Shaping a Helical Minibinder Against Alpha-Galactosidase A

The binder covered a patch of Trichoderma harzianum alpha-galactosidase A where strands bearing nonpolar side chains lay beside a loop and a short helical stretch with exposed aromatic rings. Charged and polar residues lined the edges. All structures here were computed, and each binding outcome reflects how a structure prediction model rated the interface, not a measurement.

Target sequence: MRIDHLEFKQLRQLRQNIHVVTHPLFDQPLVVKFAEFPWQMPYFEAETTAYEWLDSHGVGPKFIAHLTEAGRVFGFVTEYIDGARFADTGDLAACQEILSRLHSLGIKHGDINKYNFLIREGKAMLVDFEASQRCNEKEELEAEYERLAASLSDTSQRGIPYMDMGDVQ

Starting binder, 81 residues: QEEESLFDIWLKNLIVRLLRYLREIDPEMAEELEKMYEQYLEELKKMPPKERAKLRRKFLDKLEEMYERFERKRRRRRRRQ

The predicted pose of the binder on its target:
């Protein structure tokens, strides 16, 4: 599905290249993620392909559409997960559950950090599938799973997309 | 006055980020980018919305050419093995 950029209204920015928007055909707000650069469309498609792999499995936000300008894709649209927060060490069990679900689909996330887990009502969702790929290597998936606990306790701020100390504009 | 489209928001945010980066490492290219974008915005305002797609494509082509020039400069400065 493709939706032209003129059909949306921007409400606010959540992170770099990630905005909350509205559309007349949807009852709830949506999220758009912009491509980082216009000349990197082939690399951007890897993330949208990952969302197609996840569809109907409840691992990440539902994929809605490609975002276009005069037929040119420059982003994509997903459902908005209202009321979510980032994971912390207390969320380990929820994060383990969702990461195992991803791995059971034969997918490696590729960039495990606490800012890529959204927590709402005690349940986790994964986001940011830029580095994700099909993976049948049991040892690679186990290694990713075993790094999770350390990743949640990491205070280095690795993986923060442009947020510095609690602010997104 | 006019409502910004998502494309315009995306491009503005991209330009701001590129300028912040370029001002530290290549101030001359940063000034060039700033002038290019200001001229683009002035031309965009003069066009009916239906005609803006061509100007946007033209600007993106120029931006890509600038990026390629920047990458060539960066590789020459940065010798890695």
């Amino acid at each position: 599905m493709r939706i032209d950029h003129l059909e949306f209204k921007q409400l606010r920015q959540l992170r770099q290249n990630i905005h909350v928007v509205t559309h007349p055909l949807f009852d709830q707000p949506l999220v758009v993620k912009f491509a980082e650069f216009p000349w990197q469309m082939p690399y951007f498609e890897a993330e949208t392909t990952a969302y197609e792999w996840l569809d109907s499995h409840g691992v990440g936000p539902k994929f809605i559409a490609h975002l276009t300008e005069a037929g040119r894709v420059f982003g994509f649209v997903t459902e908005y997960i209202d009321g979510a927060r980032f994971a912390d060490t207390g969320d380990l069990a929820a994060c383990q559950e969702i990461l195992s679900r991803l791995h059971s689909l034969g997918i490696k996330h590729g960039d495990i950090n606490k800012y890529n887990f959204l927590i709402r009502e005690g349940k986790a969702m994964l986001v940011d599938f830029e580095a994700s790929q099909r993976c049948n290597e049991k040892e690679e998936l186990e290694a990713e799973y075993e790094r999770l606990a350390a990743s949640l306790s990491d205070t280095s701020q690795r993986g923060i997309p442009y947020m510095d100390m609690g602010d997104v504009q | 006055q006019e409502e910004e489209s998502l494309f315009d928001i995306w491009l503005k945010n991209l330009i701001v980020r590129l300028l912040r980066y370029l001002r530290e490492i290549d101030p001359e290219m940063a000034e060039e980018l700033e002038k290019m974008y200001e001229q683009y915005l002035e031309e965009l305002k003069k066009m009916p919305p239906k005609e803006r797609a061509k100007l946007r494509r033209k600007f993106l082509d120029k931006l890509e050419e600038m990026y390629e020039r920047f990458e060539r400069k960066r590789r020459r400065r940065r010798r890695r093995q």

The binder's first helix set L6, F7 and W10 against the target's strands, while its third helix reached target E69, R72 and W39. Each candidate was made from the parent sequence, the best design up to that point, and compared with it. Changes always refer to binder residues.

The first candidate carried Y67H, in the third helix, where tyrosine lay against target W39. It was predicted to bind better and became the parent sequence. Histidine kept that contact, suggesting that a smaller ring sufficed, although the contacts did not explain the gain.

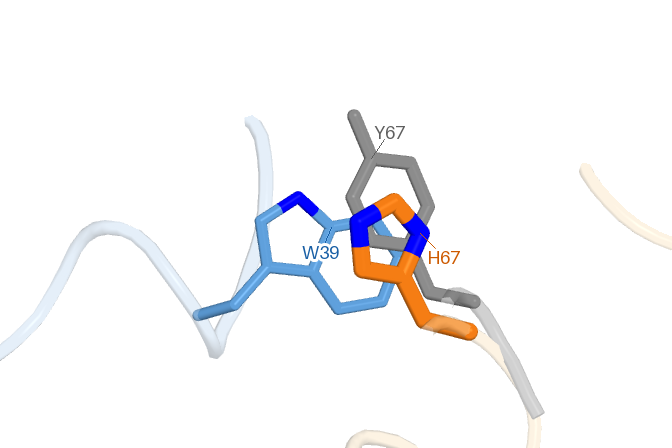
Y67H beside target W39, with the old side chain gray, the new one orange and target residues blue. In every panel, a dashed line is a polar contact in that particular model; the description keeps to bonds found in a majority of the models.

The next candidate combined F7V, L60N and E64M. F7 had touched target H5, E69 and F74, L60 had met P38 and M41, and E64 had grazed W39. Predicted binding was far worse. V7 lost E69 and the backbone hydrogen bond to H5, and N60 lost M41. The contacts M64 made with P38 and W39 apparently could not compensate.

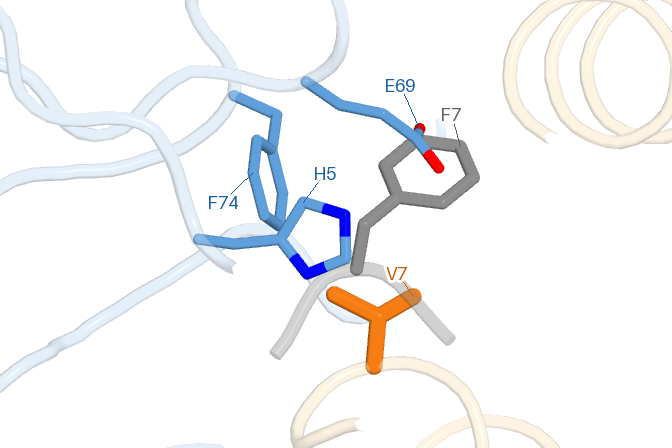
F7V with target H5, E69 and F74.

E3Y, S5D, R17N and L60A followed. On the target, E3 had brushed K9, S5 had hydrogen-bonded to H5, R17 had reached Q16 and the E36 backbone, and L60 had covered P38 and M41. This candidate was predicted to bind much worse. Y3 and N17 found new hydrogen bonds, but D5 lost its own, A60 left its partners and binder L6 lost some packing. Polar gains probably did not repay the nonpolar losses.

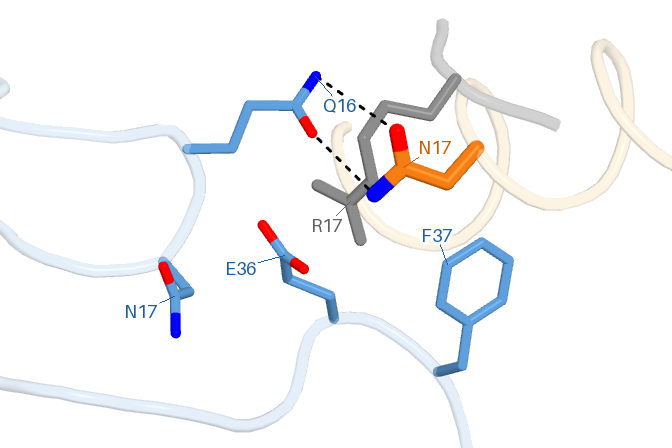
R17N with target Q16, N17, E36 and F37.

L6W was tried alone, replacing a leucine nestled among target F8, Q10, V21, V32, F34 and L67. The prediction was for far worse binding, and the model could not place the binder reliably. The large indole may not have fitted the leucine's niche with the rest of the binder unchanged.

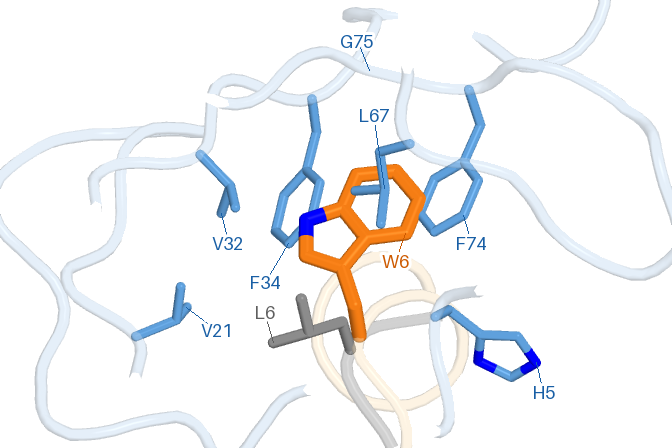
L6W, overlaid on the parent's pose, with target V21, V32, F34 and L67.

Another candidate joined L6Y to R17Q and A53K. Besides the buried leucine, these replaced the arginine by target Q16 and E36 and an alanine barely reaching E69 and A70. It too was predicted to bind far worse, with no dependable pose. Crowding at position 6 was plausible, but could not be separated from the other changes.

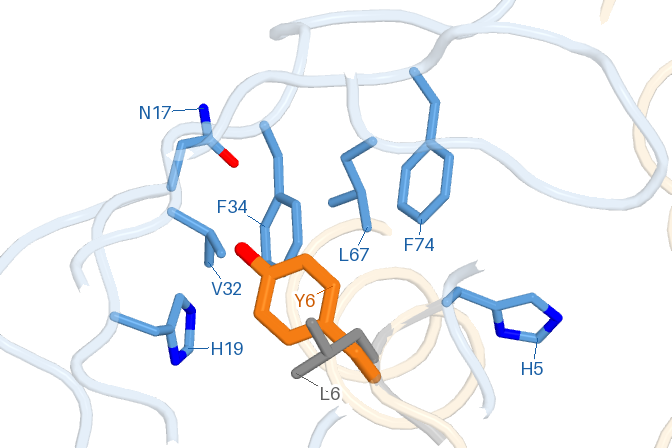
L6Y, overlaid on the parent's pose, with target H19, V32, F34 and L67.

E3Q, W10Y and L60Y altered the residues near target K9, against F34, P38 and F74, and over P38 and M41, respectively. Binding was predicted to be much worse. Y10 kept both phenylalanines but lost P38 and the tryptophan's hydrogen bond to the A35 backbone, while Y60 traded M41 for R72. Tyrosine may have spanned this site less well than tryptophan.

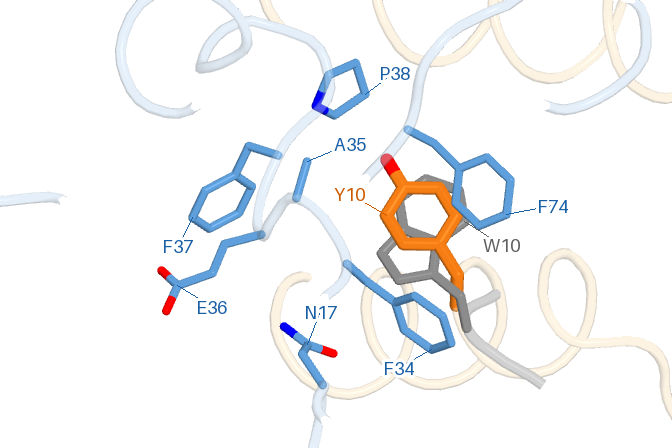
W10Y with target F34, A35, P38 and F74.

F7L, L63F and E64P replaced the ring against target H5, E69 and F74 and two residues at the fringe of W39. The candidate was predicted to bind worse. The binder shifted, and although L7 kept those neighbors and added F34, neither F63 nor P64 held a steady contact. Proline, lacking a backbone amide hydrogen, may also have disturbed the third helix.

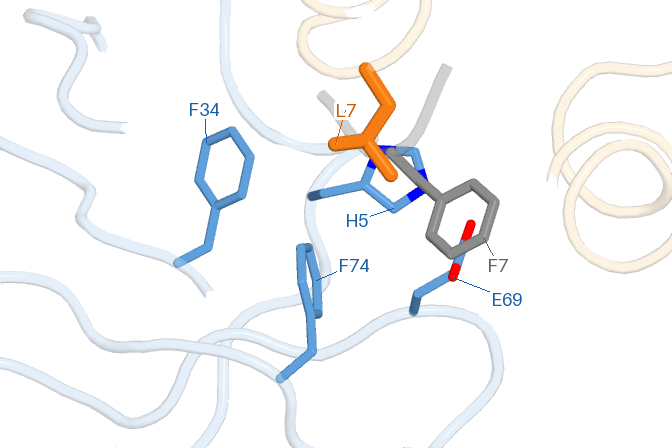
F7L with target H5, F34, E69 and F74.

W10S, on its own, removed the indole that bridged target F34, P38 and F74 and bonded to A35. Predicted binding became far worse. The binder moved, and serine hydrogen-bonded to Q16 and E36 while retaining only F34 of the old partners. In this parent sequence, the large ring seemed necessary as an anchor.

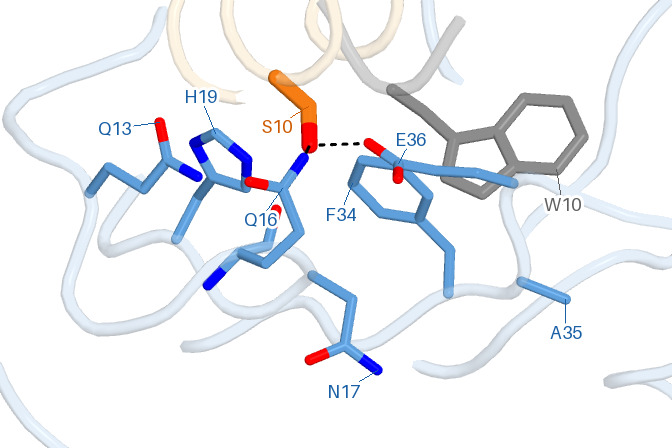
W10S with target Q16, F34, A35 and E36.

I9T, W10H, L18S and R56V came together. Along with the W10 site, they affected contacts of I9 with target Q10, L18 faintly with F37, and R56 with E69. The model predicted far worse binding and settled on no clear arrangement. Shrinking three hydrophobic side chains on one helix probably removed too much packing.

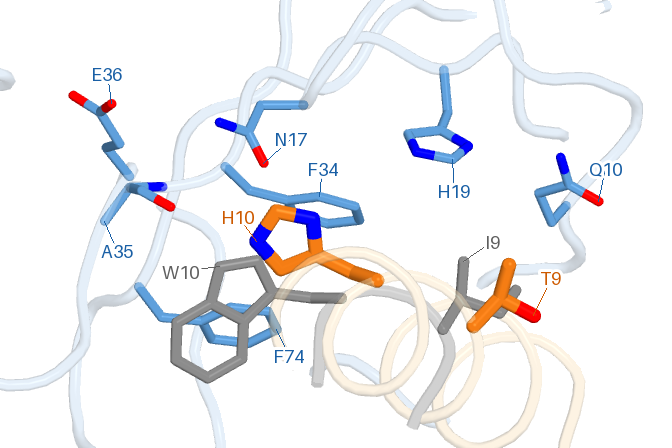
W10H and I9T, overlaid on the parent's pose, with target Q10, F34, A35 and F74.

The next set was E3W, W10M, R57L and L63N. E3 and L63 had made only glancing contacts, W10 had lain on target F34, P38 and F74, and R57 had bonded to the A70 backbone beside R72. This candidate was predicted to bind much worse, and its placement was uncertain. Methionine, though hydrophobic, could supply neither the indole's flat face nor its hydrogen bond, which may have contributed.

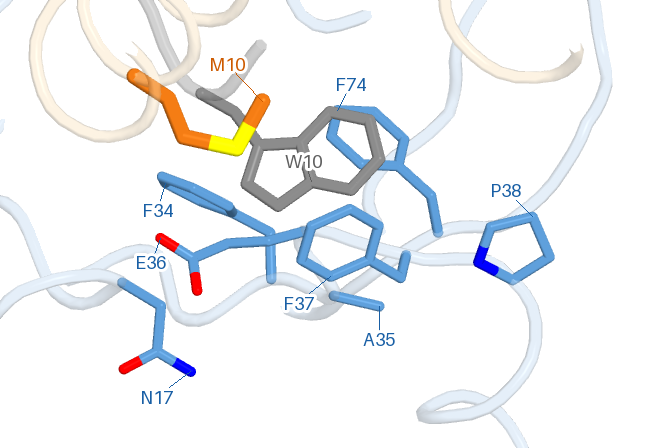
W10M with target F34, A35, P38 and F74.

F7K, I9Q, W10L and L60Y changed both aromatics adjoining target F74, plus the contacts with Q10 and with P38 and M41. Far worse binding was predicted, without a trustworthy pose. Losing both rings and bringing a charge to a largely nonpolar patch was a likely cause.

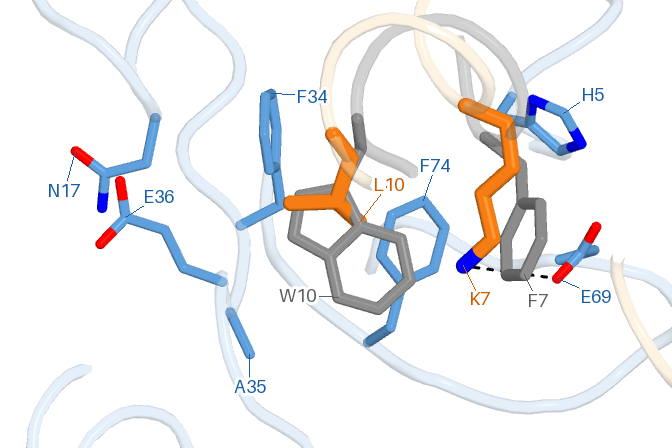
W10L and F7K with target H5, F34, E69 and F74.

L6Q, F7Y and R56K altered the leucine on the target's strands, the ring by H5 and F74, and the arginine by E69. The candidate was predicted to bind far worse and could not be positioned with confidence. Two changes were conservative, so suspicion fell on a polar glutamine among target V21, V32 and F34, though it was never tested alone.

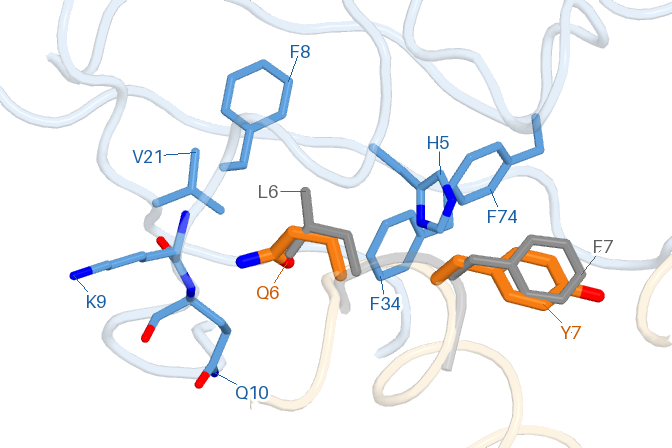
L6Q and F7Y, overlaid on the parent's pose, with target H5, F8, V21, F34 and F74.

R57N alone replaced an arginine that hydrogen-bonded to the target's A70 backbone but sat near the like charge of R72. It was predicted to bind worse. Asparagine scarcely reached the target, although binder D61 gained a salt bridge to R72. The arginine's reach and hydrogen bond apparently outweighed the repulsion.

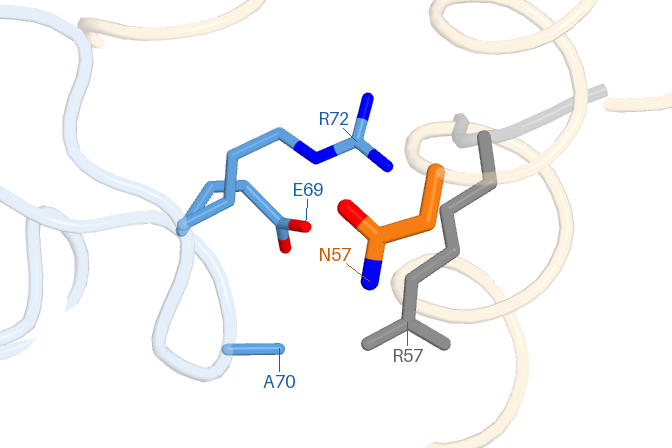
R57N with target E69, A70 and R72.

L6W returned with R57L and L63A, changing the leucine on the strands, the arginine at target A70 and a leucine skimming P38 and W39. Predicted binding was much worse. In a shifted pose, W6 met target H5, Q10, H19 and F34, and A63 met F37. L57 lacked the bond to A70 and binder F7 lost its bond to H5, so the new placement may have cost more than it supplied.

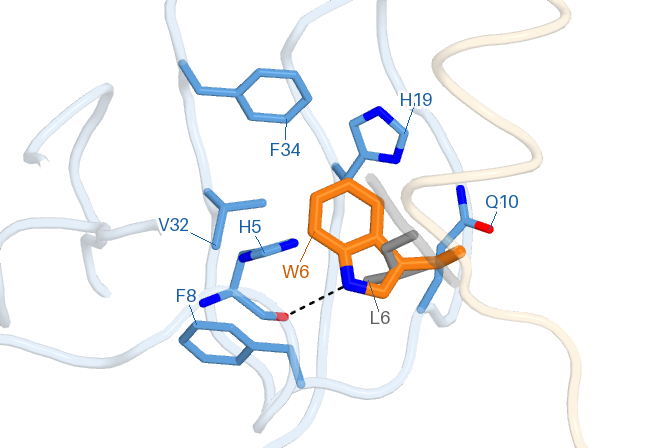
L6W with target H5, Q10, H19 and F34, the parent overlaid on the candidate's pose.

E3L, F7Y, R56Q and L63A changed the contacts of F7 with target H5, E69 and F74, that of R56 with E69, and two marginal ones. The result was a prediction of far worse binding, with no reliable pose. An added hydroxyl at position 7 or the lost positive charge near E69 could have been responsible.

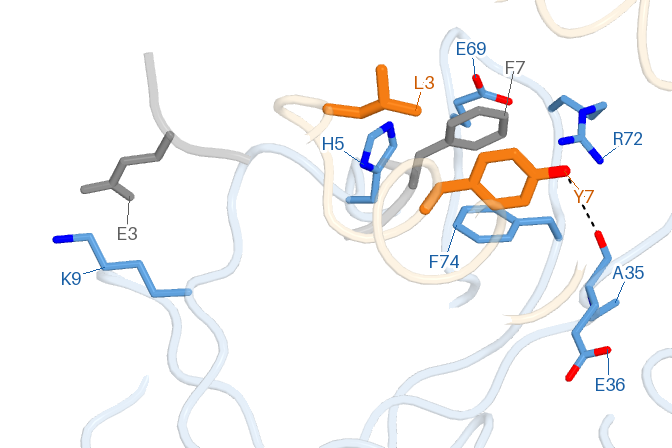
F7Y and E3L with target H5, K9, E69 and F74.

L6W was then combined with L11F, L14A and A53S. L6 had occupied its niche on the strands, L11 had made no steady contact, L14 had rested on target F37 and P38, and A53 had grazed E69 and A70. This candidate was predicted to bind better and became the parent sequence.

The binder shifted, putting W6 on target Q10, H19 and F34, F7 on F34, and W10 by Q16 and H19. A14 met E36, F11 lightly touched E36 and F37, and S53 stayed peripheral. Since L6W had fared poorly alone, the accompanying changes presumably let the helix settle where tryptophan fitted, but none could be credited individually.

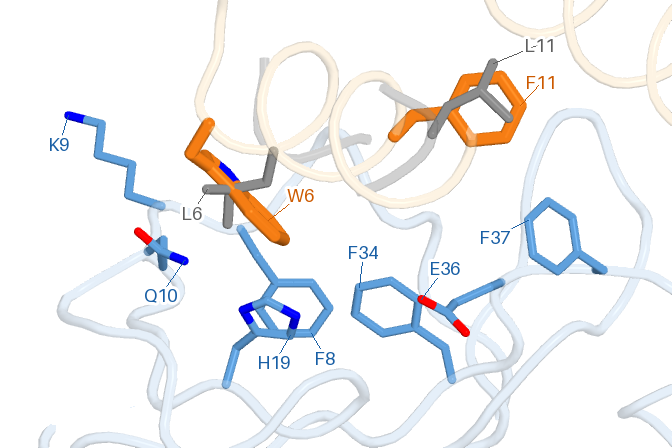
L6W and L11F with target Q10, H19, F34, E36 and F37, the parent overlaid on the candidate's pose.

W10S, Y37K and L63A were made in this parent. W10 now bonded to the target's Q16 backbone and touched H19, F34 and E36, Y37 in the second helix had no steady contact, and L63 lay on F37 and W39. Binding was predicted to be better, and all three changes were kept.

S10 only grazed the target, K37 stayed clear, and A63 retained W39, while binder F11, I15 and L60 gained packing on target F37. Smaller side chains may have let the helices close around that ring. With W6 now on H19 and F34, the tryptophan at position 10 had perhaps become dispensable.

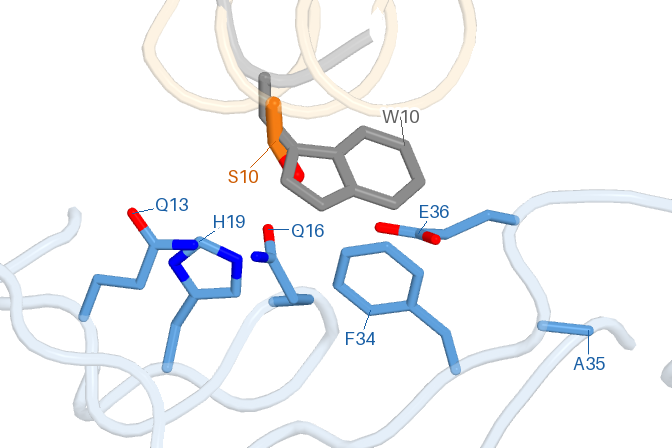
W10S with target Q16, H19, F34 and E36.

R17M, P49E, K50I and F59L followed. R17 had hydrogen-bonded to target Q16 and formed a salt bridge with E36, P49 and K50 had brushed target L6, and F59 had brushed F37. The candidate was predicted to bind far worse, with no well-defined pose. Methionine could make neither polar interaction, a plausible cause, although the third-helix changes might also have mattered.

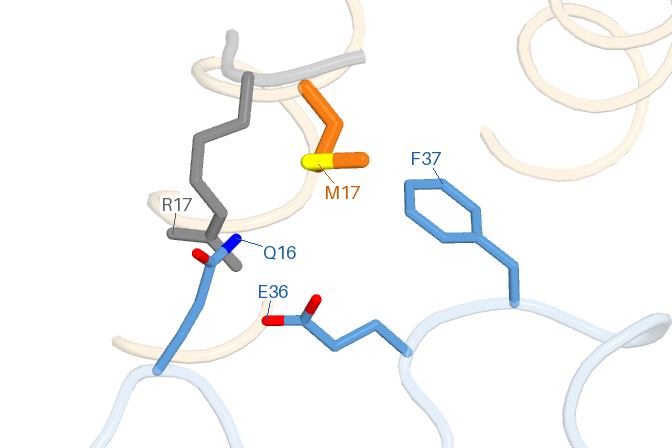
R17M with target Q16, E36 and F37.

The best design therefore carried L6W, W10S, L11F, L14A, Y37K, A53S, L63A and Y67H. It was predicted to bind far better than the starting binder, with a confidently modelled interface.

Final binder: QEEESWFDISFKNAIVRLLRYLREIDPEMAEELEKMKEQYLEELKKMPPKERSKLRRKFLDKAEEMHERFERKRRRRRRRQ

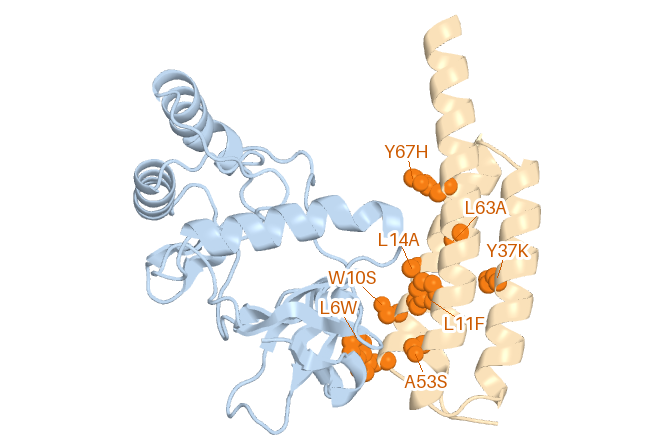
The final complex, with the target pale blue, the binder pale orange and side chains that differ from the start as orange spheres.

For this target, the predictions favored aromatic cover of F34, with binder W6 also reaching Q10 and H19, and F7 reaching H5 and F74. They favored a nonpolar cluster around target F37, built from binder F11, A14, I15, L18 and L60, with L18, A63 and H67 against W39. At the edges, binder R17 and R56 paired with target E36 and E69.

Candidates that replaced F7 or L60, removed these arginines or shortened R57 were all predicted to bind worse, though most carried several changes. The predictions also argued against judging size one position at a time. Tryptophan at position 6 and serine at position 10 were each unfavorable alone, and were favored only once the surrounding side chains and the pose had changed.